# A minibinder on a calcineurin-like phosphoesterase domain

The surface this binder covers combines the target's two chain ends, a patch of aromatic side chains and a cluster of charged residues. The target is a calcineurin-like phosphoesterase domain-containing protein from Cyanobacteria bacterium SID2, and the binder is a helical protein of 91 residues. All structures here are computed, and every verdict on binding is a prediction from those models, not a measurement.

Target sequence: MSLNHDFFVVDNNFDFTNYRDYFSISSDVFLHDDFMRYINDTLNWIPTLTTSSSELRQIKGLNLYGITVIDFNGAGKLYKIIDAWNNLLSESPKKVILTGDWTQEYDGEGNVIGNGYYERLEFDRDDLLKHMNGLKNYSNQIVQNHSGYILHLGI

Starting binder: NDDDDDRFLKRFIRRLKRILRNIKDFFKRAADDDDDREDILEDMILRLKYHIKKLLESNNNPETAEILRQVYPRVPKRLQKLLKRIAKRSN

Co-folded model of the target and the binder:
Amino acid sequence: MSLNHDFFVVDNNFDFTNYRDYFSISSDVFLHDDFMRYINDTLNWIPTLTTSSSELRQIKGLNLYGITVIDFNGAGKLYKIIDAWNNLLSESPKKVILTGDWTQEYDGEGNVIGNGYYERLEFDRDDLLKHMNGLKNYSNQIVQNHSGYILHLGI
Amino acid sequence: NDDDDDRFLKRFIRRLKRILRNIKDFFKRAADDDDDREDILEDMILRLKYHIKKLLESNNNPETAEILRQVYPRVPKRLQKLLKRIAKRSN
């Protein structure tokens, strides 16, 4: 089992005071946190929204924790960025291997344990592309309908 | 298969430790807070509960309780109570 970001589509009538209800359910469209973090710099180019209690406010990129809302203003760019990654990853072998972040382990008192290392990120290519295609489909729904939202739930 | 499960669990444990560290860092930055701080922490706790529940359902692994014990002293008392309930549901 892995830590996934989940994506949902809701219509314009969605009551944002209820977004926490989505934190405990699994979406059909999800991407592992390792992948989301790997592409995060490109996601920061997307105009998005967030909320915590009442009103939507404008931000950029996808929150690693909590909620991000993607409306018509950001959905087209989300589509294009995910499509570009999809095309790149289509060239990969069936097991996708990427270099993740530098990792250092610490004990309970904060002392360094051992040598650091770069994490090895592994994905099944076809599974990853399937979920990316799902996200593109959600993005396209918002663009074509000129309405609705994608709810992105971080870890 | 046991070796694959161990690598998967260790990676998942490392991810959970990262989340708990981020929660702790939010508490340290209390003086820099805006109106959203408590809401962000609530969101992180709810999401963490979901991820731990999924781990327990798919793995039924007693090491989850050990992970919670290892990082437990670093979390606020409200979160400690929640983590204790999650740990009781593991074997």

The binder's first helix runs past target Leu3, Asp34, Glu119 and Tyr65. Its second lies along target Arg20, Phe23 and the C-terminal Ile155. Each round mutates the parent, meaning the best binder so far, and is compared with it.

## Helix 3 and the target's Phe23 patch

Round 1 makes L68A in helix 3. With it in place, the binder is predicted to match the parent. Neither leucine nor alanine keeps steady contact with the target, which probably explains the tolerance. The mutation is not kept.

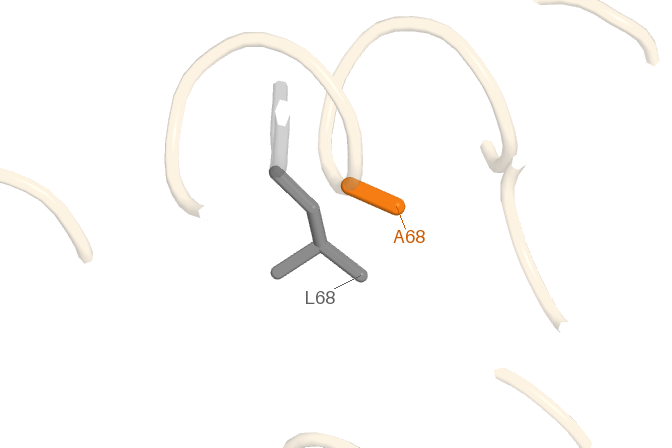
L68A with the old binder laid onto the new pose, old side chain gray and new orange; target residues, blue in these close-ups, are too distant to be drawn. These views use one predicted model apiece and draw its polar contacts as dashes; the discussion ignores those that don't recur across predictions.

Round 2 makes L46F in helix 2, and the binder is expected to bind about equally well. Leucine rests against target Arg20 and Phe23, while phenylalanine rests against Phe23 and Ser24. The larger ring seems merely to trade one neighbor for another, so Leu46 stays.

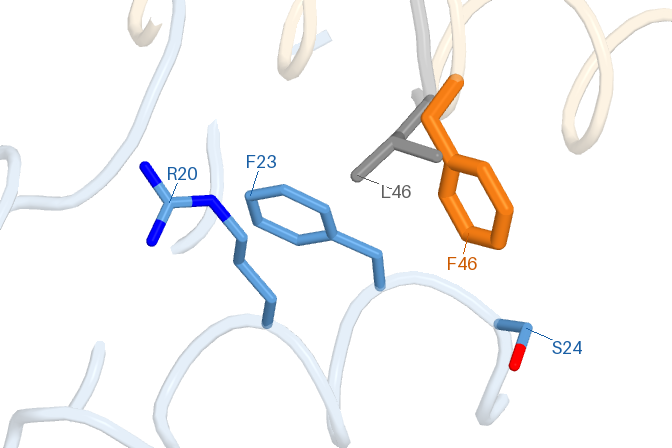
L46F beside target Arg20, Phe23 and Ser24.

## Around the target's Tyr65 and C-terminus

Round 3 combines R14Y and N22L in helix 1 with R47Q in helix 2. The variant is predicted to engage the target far less strongly than the parent, and no reliable pose emerges. In the parent, binder Arg14 pairs with target Glu119, and binder Asn22 hydrogen-bonds to target Tyr65. Binder Arg47 forms a salt bridge with target Asp6, lies against Phe23 and Ile155, and hydrogen-bonds to the backbone of Asn4, Phe23, Leu153 and Gly154. A shorter, neutral glutamine is unlikely to do all that, but any of the mutations could contribute. All are dropped.

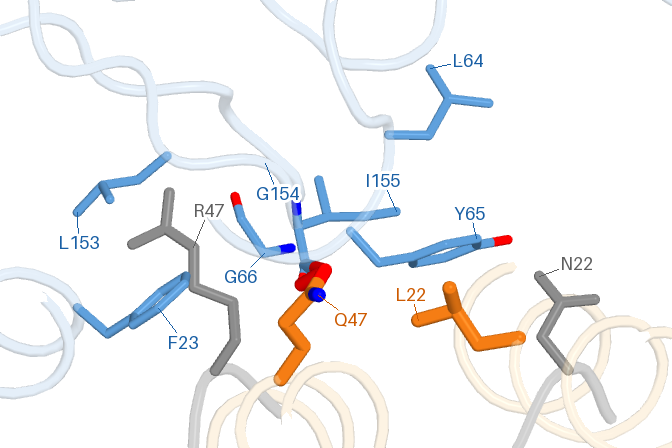
R47Q and N22L with target Phe23, Leu64, Tyr65, Gly66 and Leu153 to Ile155.

Round 4 makes N22D alone, and in the model the binder appears to bind more tightly. Aspartate keeps the asparagine's hydrogen bond and packing with target Tyr65 and adds a salt bridge to target Arg37. The likely benefit is a complementary charge with almost no change in shape. N22D joins the parent.

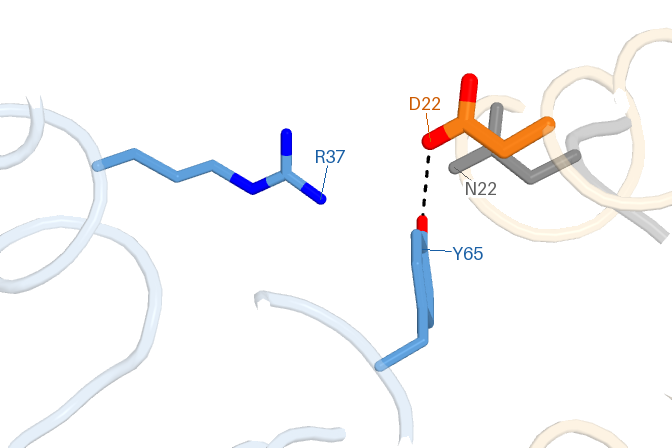
N22D with target Arg37 and Tyr65.

Round 5 makes D43F in helix 2, which leaves predicted binding level with the parent's. The aspartate hydrogen-bonds to target Tyr19 and pairs with Arg20. Phenylalanine gives up both and packs among target Phe23, Tyr65, Gly66, Ile67, Leu153 and Gly154, while binder Asp39 and Glu42 pick up salt bridges to target Arg20. The gains and losses seem to cancel, and Asp43 remains.

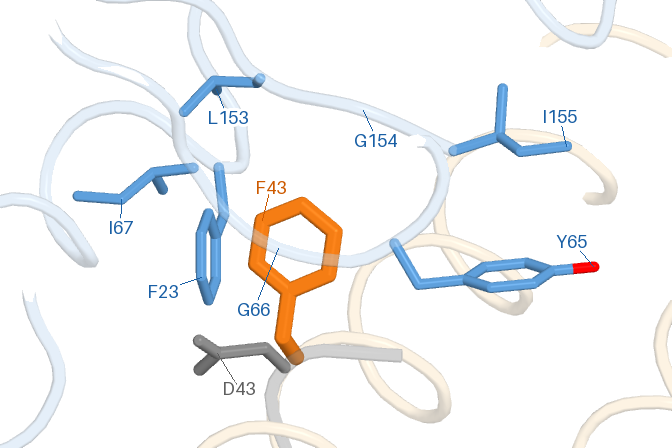
D43F among target Phe23, Tyr65 to Ile67 and Leu153 to Ile155.

Round 6 brings R7E and I19V in helix 1 and R47I in helix 2. If these are made, the binder is expected to bind far worse, and the model cannot place it with confidence. Binder Arg7 only grazes target Glu122 in the parent, whereas binder Ile19 packs against target Tyr65 and Ile155. Valine shortens that side chain, and isoleucine at 47 has no polar group to replace the arginine's bonds. The parent is retained.

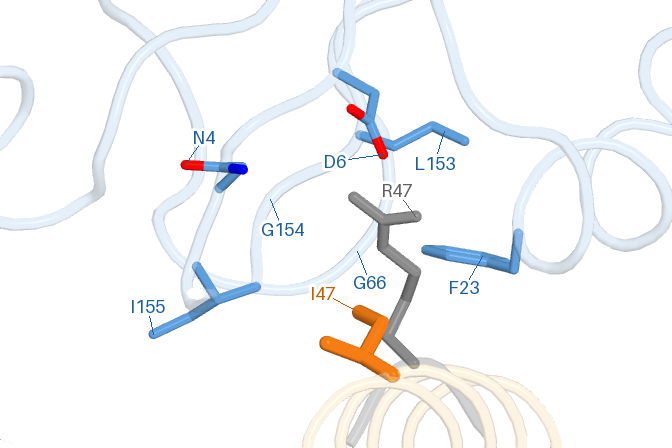
R47I with target Asn4, Asp6, Phe23, Gly66 and Leu153 to Ile155.

Round 7 tries R47I with F8Y in helix 1 and I40F in helix 2. Predicted engagement is far weaker than the parent's, again without a dependable pose. In the parent, binder Phe8 lies on target Met1 and binder Ile40 just brushes target Ser52. The added hydroxyl or bulk could interfere, but loss of Arg47 is the feature shared with rounds 3 and 6. Nothing is carried forward.

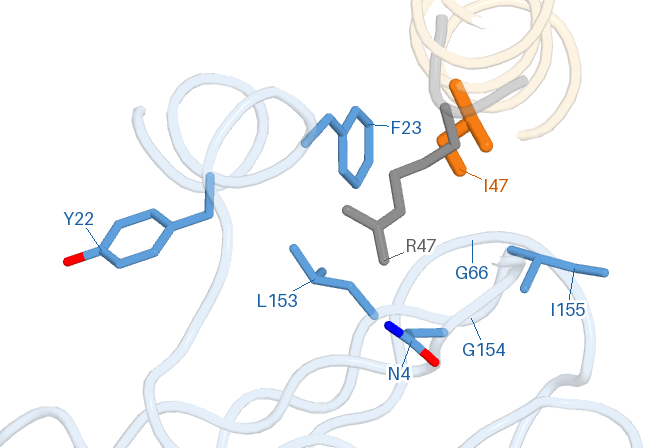
R47I with target Asn4, Tyr22, Phe23, Gly66 and Leu153 to Ile155.

## The interface rim and the charged contacts

Round 8 makes K54R late in helix 2, and the modeled binder appears to bind about as tightly. Lysine hydrogen-bonds to target Ser26, while arginine only skims Met1, Asn4 and Ser26. That hydrogen bond evidently adds little, and Lys54 stays.

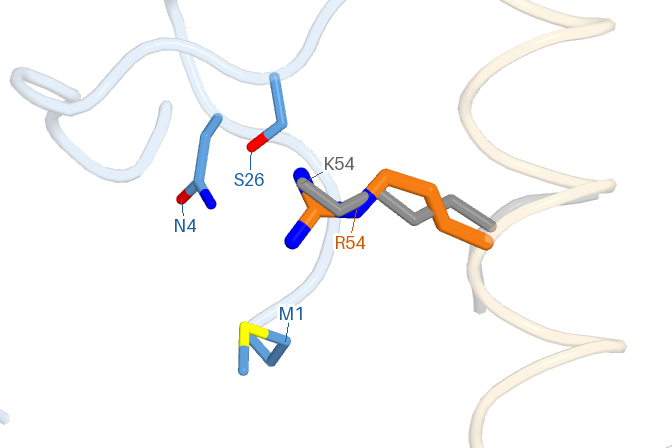
K54R near target Met1, Asn4 and Ser26.

Round 9 combines F12L and D22M in helix 1 with D39T in helix 2. With these in place, the binder is predicted to underperform the parent. Binder Leu12 still contacts target Leu3. Methionine at 22 keeps the packing on target Tyr65 but loses the hydrogen bond to it and the salt bridge to Arg37. Threonine at 39 stays against target Ser52 but lacks the backbone hydrogen bond with Arg20. Round 4 makes position 22 a plausible cause, though it is not isolated here. The set is discarded.

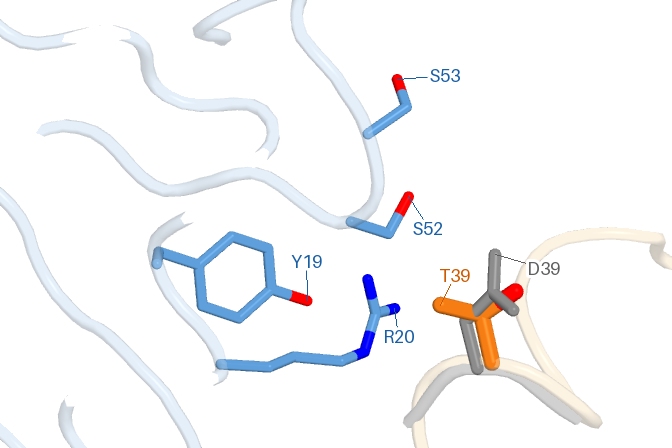
D39T with target Tyr19, Arg20, Ser52 and Ser53.

Round 10 makes R15S in helix 1, with D43E and S58Y in helix 2. Binding is expected to be far worse. Serine still touches target Leu3 but loses the arginine's salt bridges to Asp34 and Glu119. Glutamate at 43 keeps the bonds to target Tyr19 and Arg20, but its packing moves from Tyr19 and Phe23 to Tyr65 and Gly66. Position 58 has no steady contact before or after. The whole pose shifts, perhaps because of the lost charge, the longer acid or both. The parent stands.

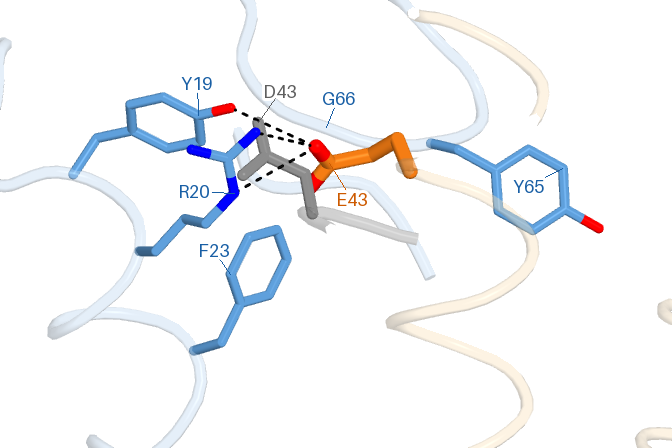
D43E with target Tyr19, Arg20, Phe23, Tyr65 and Gly66.

Round 11 makes R15Y alone, and the variant is predicted to engage the target less strongly. Tyrosine packs against target Leu3 and His32 and hydrogen-bonds to Asp34, but it cannot form the arginine's salt bridges. Binder Phe12 also loses touch with target Leu3. This acidic spot seems to prefer a positive charge to a neutral ring, so Arg15 stays.

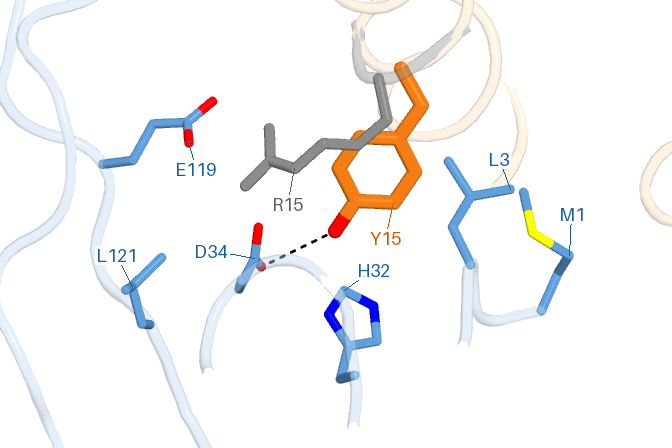
R15Y with target Met1, Leu3, His32, Asp34, Glu119 and Leu121.

## The middle of helix 2 and its helix 1 neighbors

Round 12 combines R14K in helix 1 with E42Q and R47L in helix 2. In the model, the binder appears to bind far less tightly and has no trustworthy pose. Lysine preserves the charge that pairs with target Glu119, and binder Glu42 has only a glancing contact with target Arg20 in the parent. Those mutations look mild, so suspicion falls on leucine, whose side chain cannot hydrogen-bond to the target backbone. None is kept.

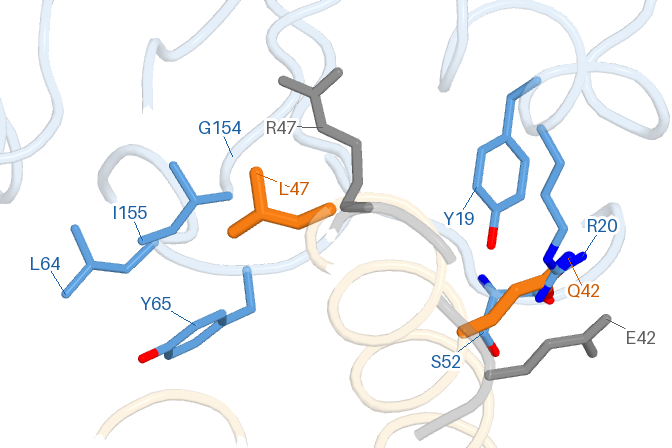
R47L and E42Q laid onto the earlier design's pose, with target Tyr19, Arg20, Ser52, Leu64, Tyr65, Gly154 and Ile155.

Round 13 makes R11K and F12L in helix 1 and R47F in helix 2. The binder is predicted to fall far short of the parent, with its placement uncertain. In the parent, binder Arg11 lightly touches target Asp34 and Arg120, and binder Phe12 rests on target Leu3. F12L still allows a pose in round 9, which again points toward position 47. A ring offers bulk there but neither charge nor hydrogen-bond donors. The parent is unchanged.

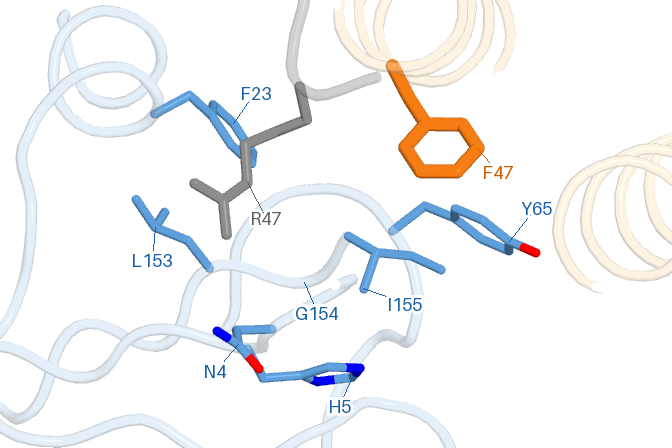
R47F with target Asn4, His5, Phe23, Tyr65 and Leu153 to Ile155.

## Along the target's chain ends

Round 14 makes D22E in helix 1, with L48A and L55V in helix 2, and the binder is expected to bind worse. Glutamate keeps the aspartate's contacts with target Arg37 and Tyr65. Alanine at 48 loses a faint contact with target Ile155, and valine at 55 grazes target Ser2 as leucine does. These small differences do not clearly explain the decline. The mutations are dropped.

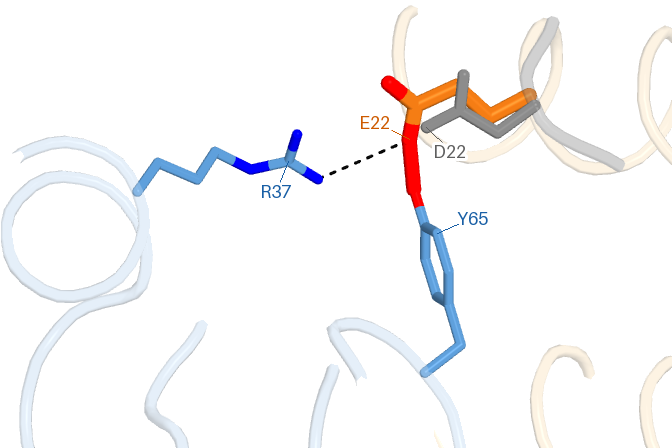
D22E with target Arg37 and Tyr65.

Round 15 makes M44T, H51Q and L55G, all in helix 2. Predicted engagement is weaker than the parent's. Threonine keeps the methionine's contact with target Tyr65 and adds packing and a hydrogen bond at Ile155. Glutamine trades the histidine's contact with target Ile155 for hydrogen bonds to the backbone of Leu3 and Asn4. Glycine loses the light touch on target Ser2, and binder Arg47 loses its bond to the target's Phe23 backbone. That disturbance, or glycine's tendency to loosen a helix, may outweigh the new bonds. The set is not kept.

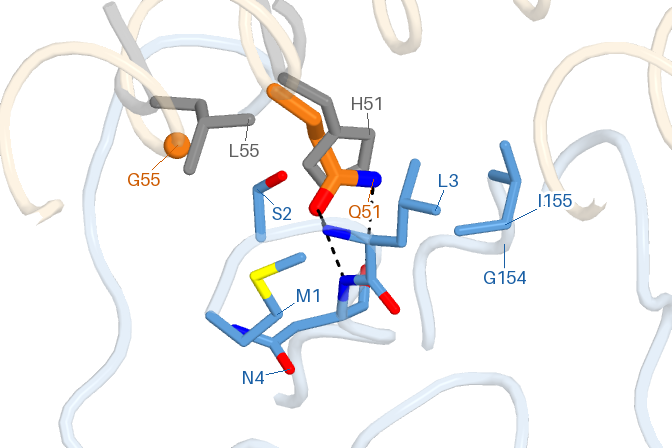
H51Q and L55G with target Met1 to Asn4, Gly154 and Ile155.

Round 16 pairs E42K with L55N in helix 2, and the modeled binder appears to bind more tightly. Where leucine only grazes target Ser2, asparagine hydrogen-bonds to its backbone and packs against Met1. Lysine at 42 lies against target Arg20 more fully than glutamate does, despite bringing like charges together. The asparagine offers the easier explanation, but neither mutation is tested alone. Both enter the parent.

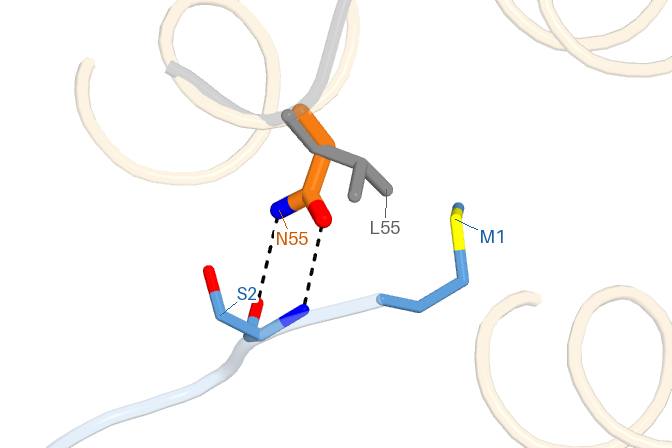
L55N with target Met1 and Ser2.

Round 17 makes F12E and I19T in helix 1. With these in place, the binder is predicted to underperform the parent by a wide margin. Glutamate still lies against target Met1, but puts a charge where a nonpolar ring was. Isoleucine packs against target Leu3, Tyr65 and Ile155, which the smaller, more polar threonine scarcely reaches. Weakened hydrophobic packing is the likely cost, and both mutations are discarded.

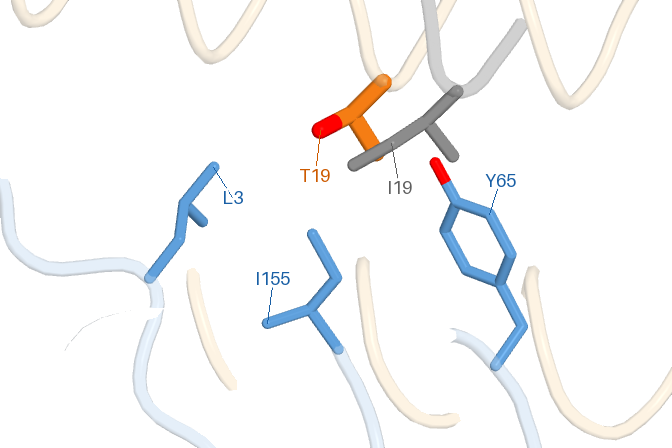
I19T with target Leu3, Tyr65 and Ile155.

Round 18 makes D35P in the loop before helix 2, with M44V and H51N in that helix. The binder is expected to bind better than the parent. Proline brushes target Ser52, where aspartate has no steady contact, and may stiffen the loop. Valine keeps the contact with target Tyr65 and adds Ile155. Asparagine gives up the histidine's contact with target Ile155, stays on Leu3 and hydrogen-bonds to the Asn4 backbone. Round 15 makes similar contacts with a poorer predicted result, so these contacts alone do not explain the gain. All three mutations are kept.

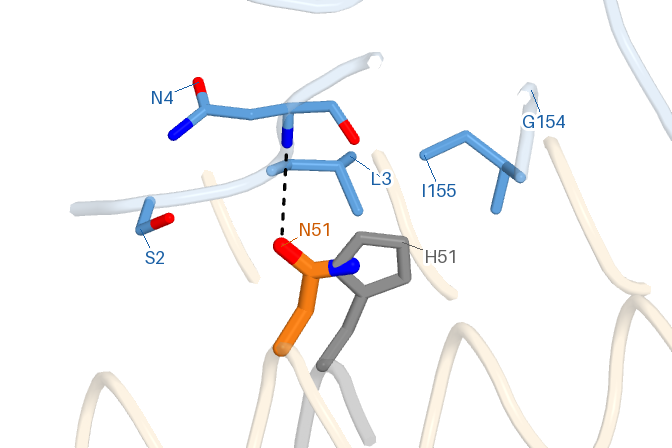
H51N with target Ser2, Leu3, Asn4, Gly154 and Ile155.

## What this surface wants from a binder

The best design overall comes from round 18 and carries N22D, D35P, E42K, M44V, H51N and L55N. It is predicted to bind far better than the starting binder, with a confidently modeled interface.

Final binder: NDDDDDRFLKRFIRRLKRILRDIKDFFKRAADDDPDREDILKDVILRLKYNIKKNLESNNNPETAEILRQVYPRVPKRLQKLLKRIAKRSN

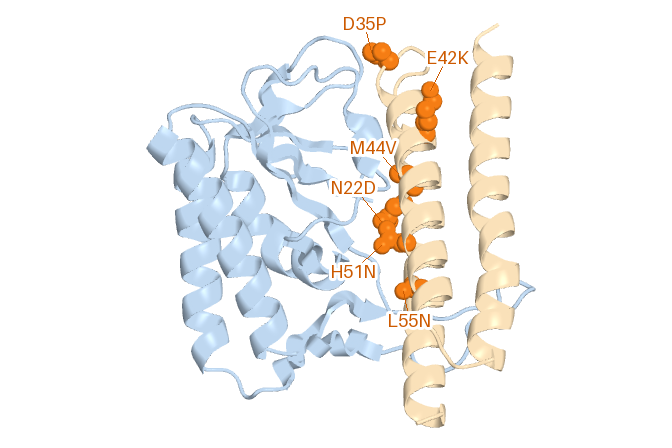
The final complex, with the target pale blue, the binder pale orange and side chains that differ from the start as orange spheres.

The predictions favor arginine at binder position 47, where it reaches target Asp6 and the backbone near both chain ends. Every variant that replaces it lacks a reliable pose, although each carries other mutations too. They also favor complementary charges on helix 1: binder Arg15 facing target Asp34 and Glu119, and binder Asp22 facing target Arg37 and Tyr65. Single mutations support both choices.

On the nonpolar surface formed by target Met1, Leu3, Tyr65 and Ile155, the favored designs have hydrophobic side chains at binder positions 12, 19 and 44. Asparagines at 51 and 55 suit the target's exposed N-terminal backbone, though this evidence comes from combined mutations. Binder positions 43, 46, 54 and 68 each accept a substitution with little predicted effect.

The models argue against neutralizing binder positions 15, 22 or 47, against making 12 and 19 polar together and, more tentatively, against glycine at 55.